The starting design is a 65-residue helical minibinder whose second and third helices lie against an antibiotic biosynthesis monooxygenase from Streptomyces.

The target's sequence is MECRPAGVRHDGPPPHACDLRRPRRPRQGSDPHMSIEITVVFDVVPDRMDSVTAAFQELCDATREEEGALRFDAFRSEEHRDVVVLVEDWADQEAIDLHMKEPYVADFLARTEGAFVRPPYVHRLRALGA

The binder starts as SAEEIFEAMARSPGGSVFMFPFAYYYAARKEENGGEIDEEDLREIILRAARPFRRFLERLRRRQQ

Co-folded model of the target and the binder:
């Protein structure tokens, strides 16, 4: 019979095996609200970049006025000239939900109908090591 | 099935308008669930994404008048 130093293995009950909690959120801070960082990659149909640029400019200008939008910036890739990357930072999920209901978001989507070769690729980000 | 509903929405007129909010809500649910999206999740994502799509259709009708 092995009598091992218990070491630091704590004998209290572990969380129940069926208690599968959601993963820890990547932007954990000391505040009750954790921000949500997102990048979105858009592949623009050739010859549509000028109109897409104008649509993004209006979307970004309007979105930055939202209280919950901490960052909302569109960038064009220098190496892949038909790629736009949108960098976003939101106060919480409710901020994103409210944004999706805004009429200028629907206007952006209507103006850019057919301008993208595929659906956007959305990365919801977590800090490395979180 | 939720996959059949998704395909029908994506192929309808203005389907790209449905697909954009869908991508955001899909990513959000995937983070919440630790990577897995089941049938009920997909159904809920479709419903949330459909709200902006309805508003898009309403705006198109107003613009054509």
């Amino acid at each position: 019979m092995e009598c091992r130093p218990a070491g630091v293995r704590h004998d209290g009950p572990p969380p129940h095996a069926c208690d599968l909690r959601r993963p820890r959120r990547p932007r954990q801070g000391s505040d009750p609200h954790m921000s949500i960082e997102i990048t979105v990659v858009f592949d623009v149909v050739p010859d549509r970049m000028d109109s897409v640029t104008a649509a993004f400019q209006e979307l970004c200008d309007a979105t930055r006025e939202e209280e919950g939008a901490l960052r909302f910036d569109a960038f064009r890739s220098e190496e892949h000239r038909d790629v736009v990357v949108l960098v976003e930072d939101w106060a919480d999920q409710e901020a994103i939900d409210l944004h999706m209901k805004e009429p200028y978001v629907a206007d952006f989507l209507a103006r850019t109908e057919g301008a993208f070769v595929r659906p956007p690729y959305v990365h919801r980000l977590r800090a490395l090591g979180a | 099935s939720a996959e059949e509903i998704f395909e029908a929405m994506a192929r309808s007129p203005g389907g790209s308008v449905f697909m954009f909010p869908f991508a955001y809500y899909y990513a959000a649910r995937k983070e919440e669930n630790g990577g897995e999206i089941d049938e009920e999740d997909l159904r809920e994502i479709i419903l949330r994404a459909a709200r902006p799509f309805r508003r898009f259709l309403e705006r198109l009708r107003r613009r054509q008048q």

From the second helix, binder Phe20 and Tyr24 reach into a largely nonpolar patch between the target's strands and helices, while binder Glu31 pairs with target Arg124. The third helix runs along a helical stretch of the target that includes Asp97, Pro103 and Ala110. All structures and binding effects here are model predictions, and experiments might show otherwise.

In the model, do Glu3Arg and Asn33Val together tighten or loosen the complex? They tighten it, and the variant becomes the current lead. Neither position, in the binder's first and second helices respectively, holds a steady contact with the target before or after. The contacts therefore offer no explanation, and neither change can be credited alone.

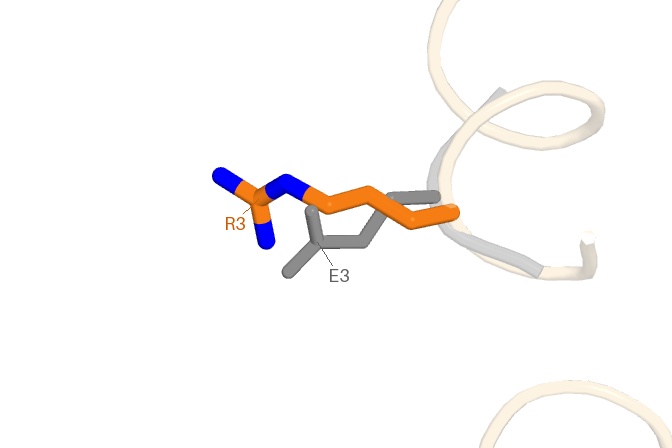
Glu3Arg has no target residue near enough to draw; throughout the close-ups, old side chains are gray, new ones orange and target residues blue. These views use one predicted model apiece and draw its polar contacts as dashes; only those that persist from model to model count as bonds in the text.

Does Ala27Ile confer better predicted recognition of the target? No, recognition worsens. The alanine, in the second helix, rests against target Val122 and Arg124, whereas with isoleucine the model finds no reliable placement for the binder. A branched side chain may be too bulky this close to the target's strand.

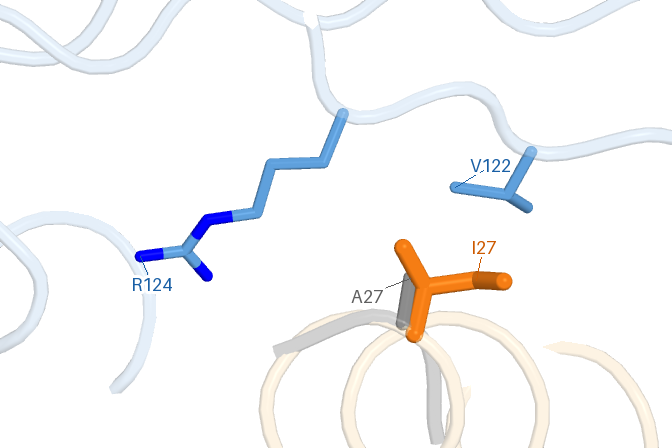
Ala27Ile is shown with target Val122 and Arg124.

How would Pro52Phe change the binder's modelled engagement? It strengthens engagement and is carried forward. Proline in the third helix touches only target Met100, while phenylalanine also reaches Val105 and Leu109. Covering more of this nonpolar surface, and perhaps relieving the helix of a proline, seems to outweigh a lost hydrogen bond between binder Tyr25 and target Asp97.

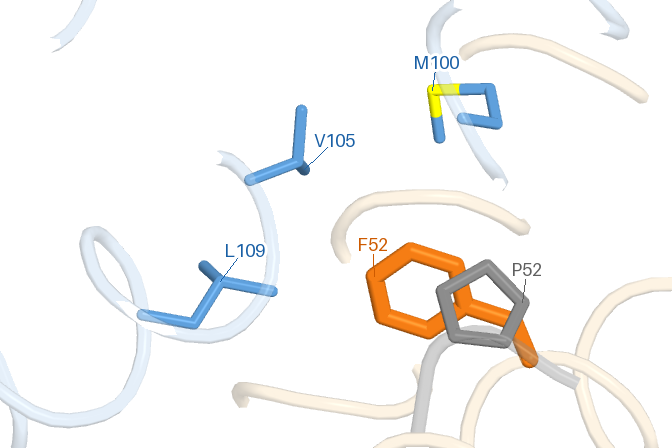
Pro52Phe is shown with target Met100, Val105 and Leu109.

By the model's estimate, does Asp41Glu strengthen, weaken or preserve binding? It weakens predicted binding. This third-helix position keeps its charge and has no lasting contact with the target in either form, so the cause is unclear.

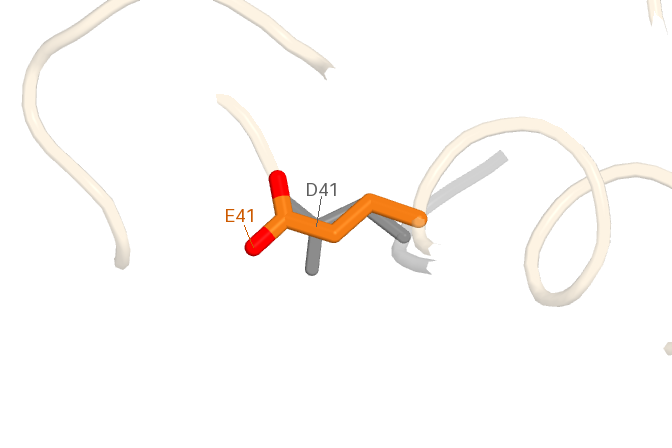
Asp41Glu is shown with no target residue close enough to include.

Do Tyr25Ala and Arg63Lys tighten or loosen the computed complex? They loosen it greatly, leaving no dependable pose. In the current lead, binder Tyr25 grazes target Met100, and Arg63, near the binder's end, forms a salt bridge with target Asp107. Removing the ring or shortening the charged side chain's reach could each matter, and this variant cannot separate them.

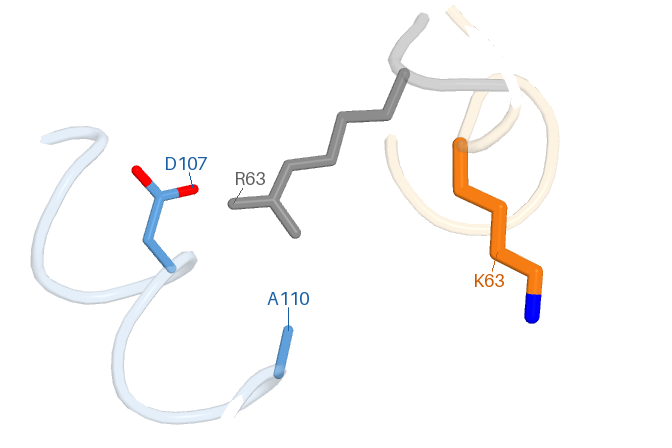
Arg63Lys, overlaid on the earlier design's pose, is shown with target Asp107 and Ala110.

Is recognition predicted to improve with Pro21Met? No, it becomes far worse, and the model cannot place the binder with confidence. The proline only brushes target Met100, which hardly explains so large an effect. Its rigid ring may shape the second helix between binder Phe20 and Tyr24, or there may be no room for methionine.

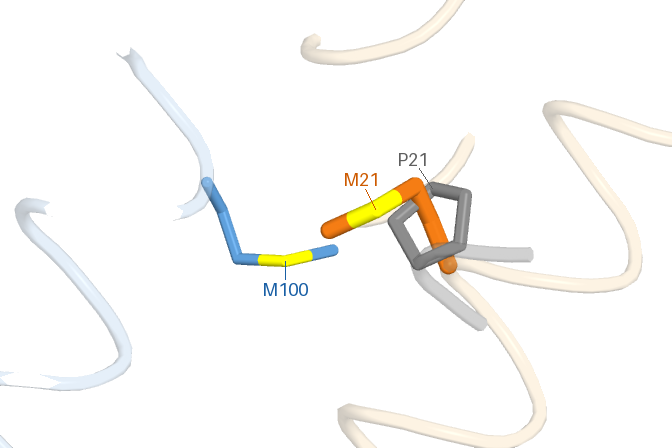
Pro21Met, overlaid on the earlier design's pose, is shown with target Met100.

What would Arg59Tyr do to predicted engagement? It strengthens engagement, and the change is kept. The third-helix arginine lies against target Pro103 and forms a salt bridge with Asp107. Tyrosine touches both, adds target Ala106 and hydrogen-bonds to Asp107. A flat ring with a polar tip plausibly suits a site where nonpolar surface borders an acid.

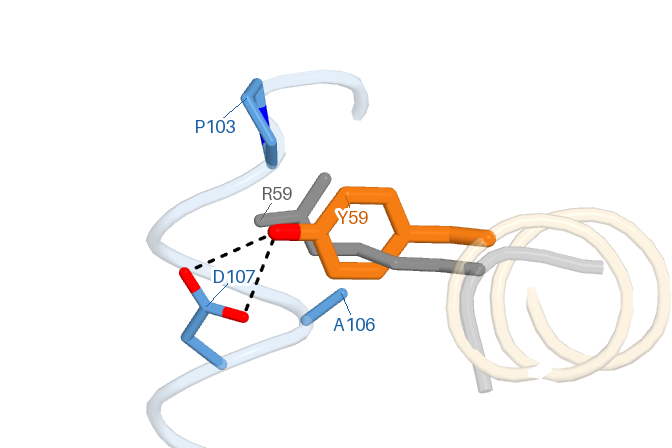
Arg59Tyr is shown with target Pro103, Ala106 and Asp107.

What is the best estimate for binding with Glu31His and Phe56Leu together? Predicted binding weakens sharply. Histidine still touches target Arg124 but loses glutamate's salt bridges to Arg124 and Arg126. In the third helix, phenylalanine spans target Ala106, Leu109 and Ala110, while leucine keeps only Ala106. Binder Tyr24 also leaves target Ile38. Binder Val17 and Leu60 gain contacts with target Glu113 and Ala110 respectively, apparently too little to compensate. Either change could be responsible.

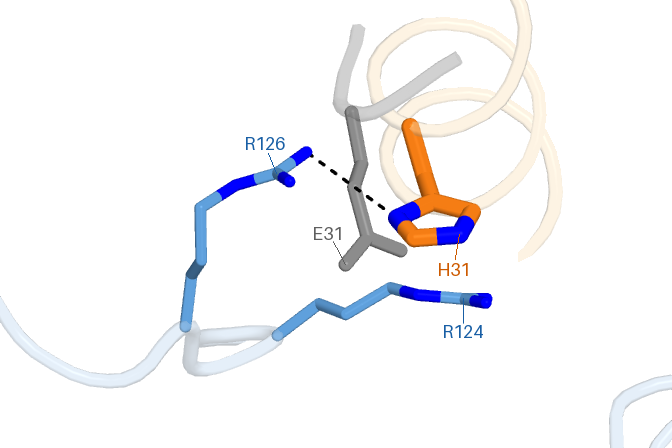
Glu31His is shown with target Arg124 and Arg126.

Does Tyr24Phe tighten or loosen the modelled complex? It loosens it greatly. The ring still meets target Ile38, Val40 and Val122, but the hydrogen bond and contact with target Glu88 disappear. Since only a hydroxyl is removed, the likely lesson is that this acid, amid nonpolar neighbours, needs a polar partner.

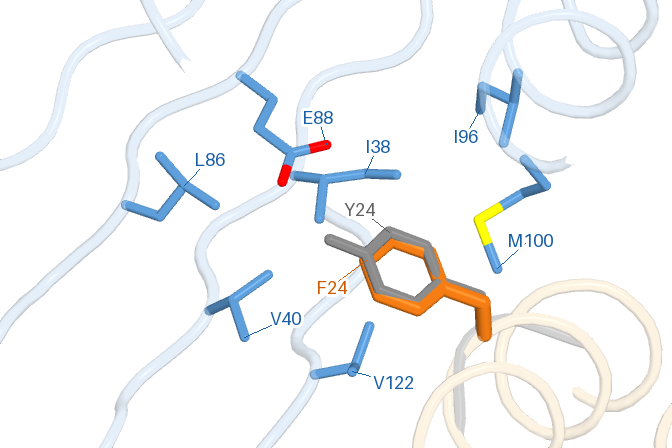
Tyr24Phe is shown with target Glu88 and surrounding residues, including Ile38, Val40 and Val122.

Does Tyr24Asn improve computed recognition? No, recognition is far worse, with no trustworthy pose. Asparagine can donate hydrogen bonds, but it is probably too short to reach target Glu88 and has no ring to fill the space beside Val40 and Val122.

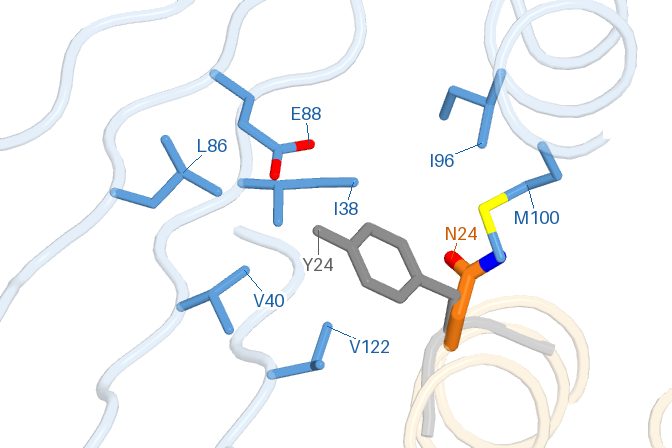
Tyr24Asn, overlaid on the earlier design's pose, is shown with target Ile38, Val40, Glu88, Val122 and their neighbours.

How would Met19Val alter engagement in the model? It weakens engagement greatly. Both side chains touch Pro119 in a target loop, so the contacts do not account for the drop. Valine is shorter and less favourable in helices, which might impair the fit or unsettle the binder's second helix.

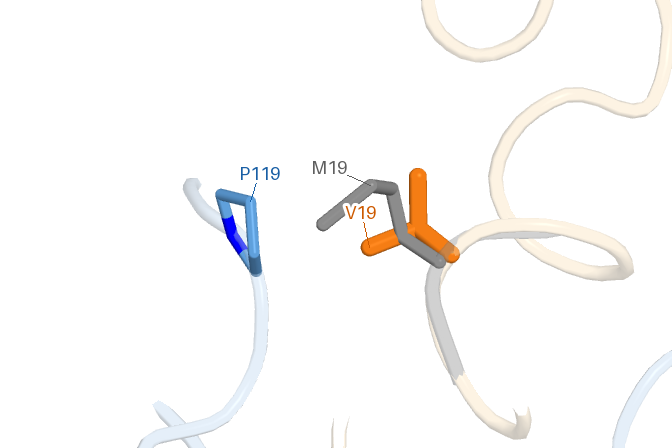
Met19Val is shown with target Pro119.

Is Ala27Ser expected to strengthen, weaken or preserve binding? It weakens it, by this estimate. Alanine in the current lead lightly touches target Val122 and Arg124, while serine rests on Arg124 alone. Together with the isoleucine result, this suggests a position that prefers something both small and nonpolar.

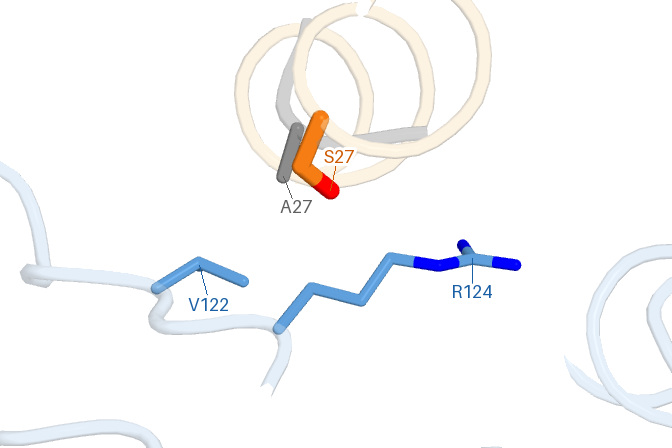
Ala27Ser is shown with target Val122 and Arg124.

In the model, is the complex tighter or looser with Tyr24Leu? It is much looser, and the binder's placement becomes uncertain. Leucine is nonpolar like target Ile38, Val40 and Val122, but offers nothing to Glu88. Of the residues tried here, only tyrosine combines a ring with a hydrogen-bond donor at its far end.

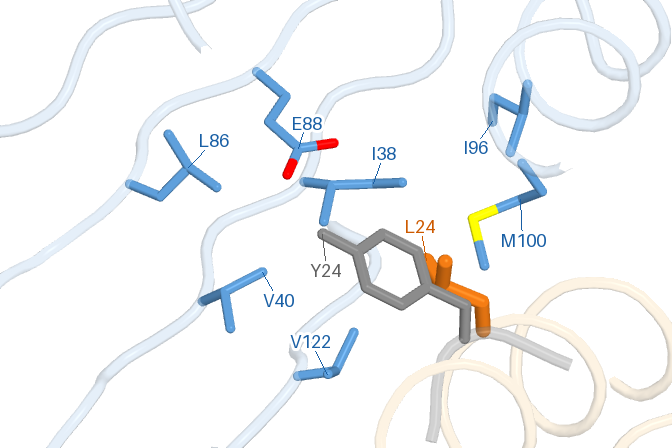
Tyr24Leu, overlaid on the earlier design's pose, is shown with target Ile38, Val40, Glu88, Val122 and their neighbours.

Do Gly14His and Glu31Asp confer better predicted recognition? Yes, recognition improves, and both enter the current lead. Glycine, in a binder loop, scarcely meets target Glu113, whereas histidine lies against it and forms a hydrogen bond. Aspartate retains the salt bridges to target Arg124 and Arg126. Binder Val17 gains contact with target Glu113 and binder Tyr25 settles on target Met100, though binder Tyr24 leaves target Ile38. The new hydrogen bond is an appealing explanation, but neither change is tested alone.

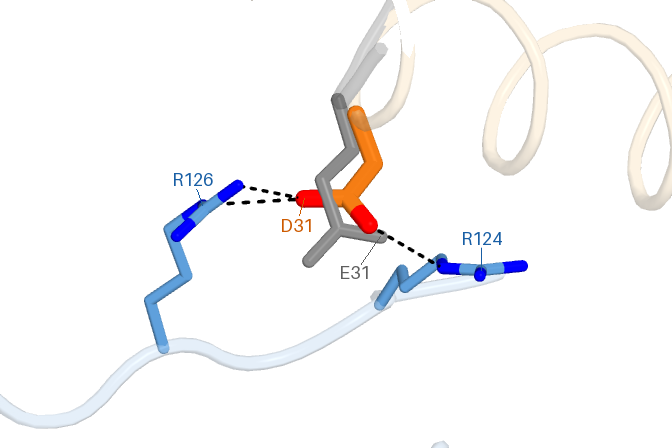
Glu31Asp is shown with target Arg124 and Arg126.

How would Phe56Leu by itself affect modelled engagement? It weakens engagement greatly. Leucine keeps target Ala106 and Leu109 but gives up Ala110, which binder Leu60 now touches, and binder Phe52 loses target Val105. The broad ring seems to cover this shallow helical surface better. This change may also have been enough to cause the earlier drop alongside Glu31His.

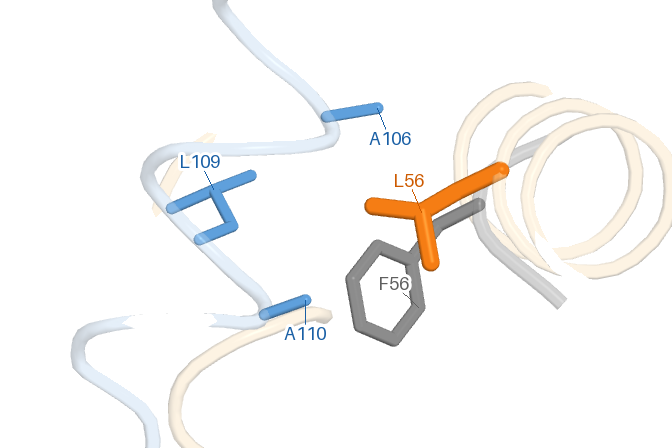
Phe56Leu is shown with target Ala106, Leu109 and Ala110.

What does the model estimate for binding with His14Asn and Ser16Tyr? Predicted binding weakens. Asparagine loses histidine's hydrogen bond to target Glu113 and only skims it. Serine hardly touches Glu113 either, but its tyrosine replacement contacts target Leu109 and Glu113 and hydrogen-bonds to their backbone. Binder Val17 loses target Glu113, while binder Tyr24 regains target Ile38. New contacts evidently need not bring a net gain, though the blame cannot be assigned to either change.

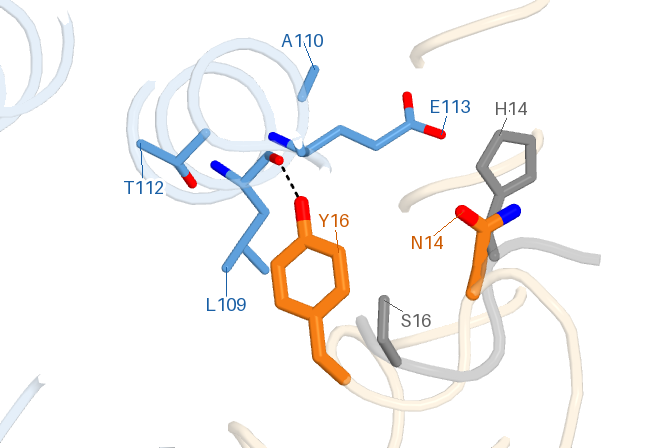
Ser16Tyr and His14Asn are shown with target Leu109, Ala110, Thr112 and Glu113.

Do Ala23Trp and Phe56Val tighten or loosen the predicted complex? They loosen it greatly. Tryptophan, in the second helix, touches only target Val122, as alanine does, and valine loses target Ala110. The binder shifts: its Tyr24 trades target Val40 for Ile38 and Ile96, its Val17 leaves target Glu113, and its Arg55 hydrogen-bonds to the backbone of target Met100. Crowding at position 23 and lost coverage at 56 are both plausible causes.

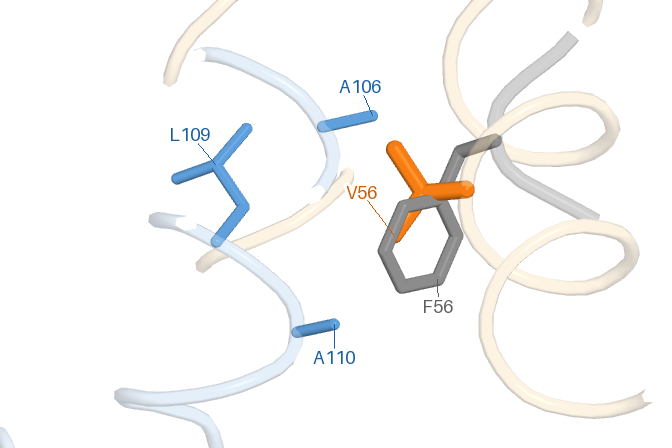
Phe56Val is shown with target Ala106, Leu109 and Ala110.

Does the model predict better recognition with Tyr25His and Phe56Leu? No, recognition is far worse. Histidine gives up tyrosine's contact with target Met100 and just grazes Asp97, while leucine again cedes target Ala110 to binder Leu60. The pose moves, binder Arg48 loses its salt bridge to target Asp97, and binder Phe52 leaves target Val105. Since Phe56Leu alone causes a large drop, histidine's share is unknown.

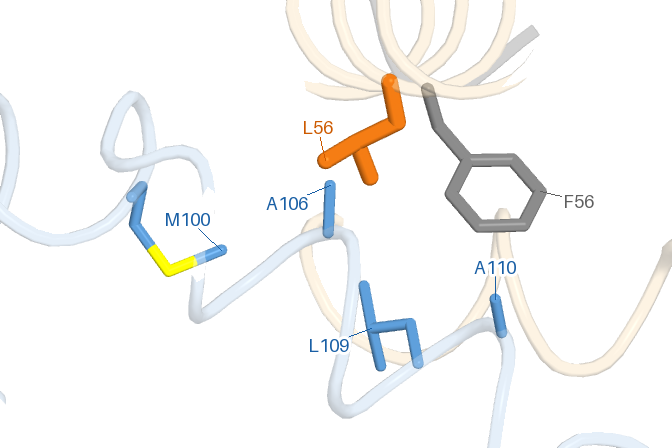
Phe56Leu is shown with target Met100, Ala106, Leu109 and Ala110.

The best design overall carries Glu3Arg, Gly14His, Glu31Asp, Asn33Val, Pro52Phe and Arg59Tyr. It is predicted to bind far better than the start, and the model is confident of its interface.

Its sequence is SAREIFEAMARSPHGSVFMFPFAYYYAARKDEVGGEIDEEDLREIILRAARFFRRFLEYLRRRQQ

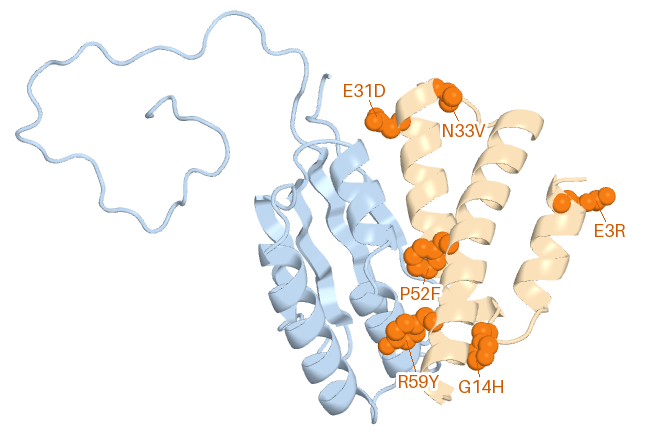
The final complex shows the target in pale blue and the binder in pale orange, with side chains that differ from the start as orange spheres.

Against this target, the predictions favor an aromatic core with well-placed polar groups. Binder position 24 calls for tyrosine, its ring against target Val40 and Val122 and its hydroxyl bonded to Glu88. Phenylalanines at binder positions 52 and 56 cover the target's nonpolar helical face from Met100 to Ala110, and tyrosine at 59 extends that cover while bonding to target Asp107. Binder Phe20, never varied, also sits in this core.

Around the edge, the favored design has an acid at binder position 31 for target Arg124 and Arg126, a hydrogen-bonding histidine at 14 for target Glu113, and Arg48 for target Asp97, although none is tested in isolation. The predictions also favor keeping binder Met19, Pro21 and Ala27. They argue against removing the ring or hydroxyl at 24, shrinking the side chain at 56, adding bulk or polarity at 27, and assuming that a residue with little contact is free to change.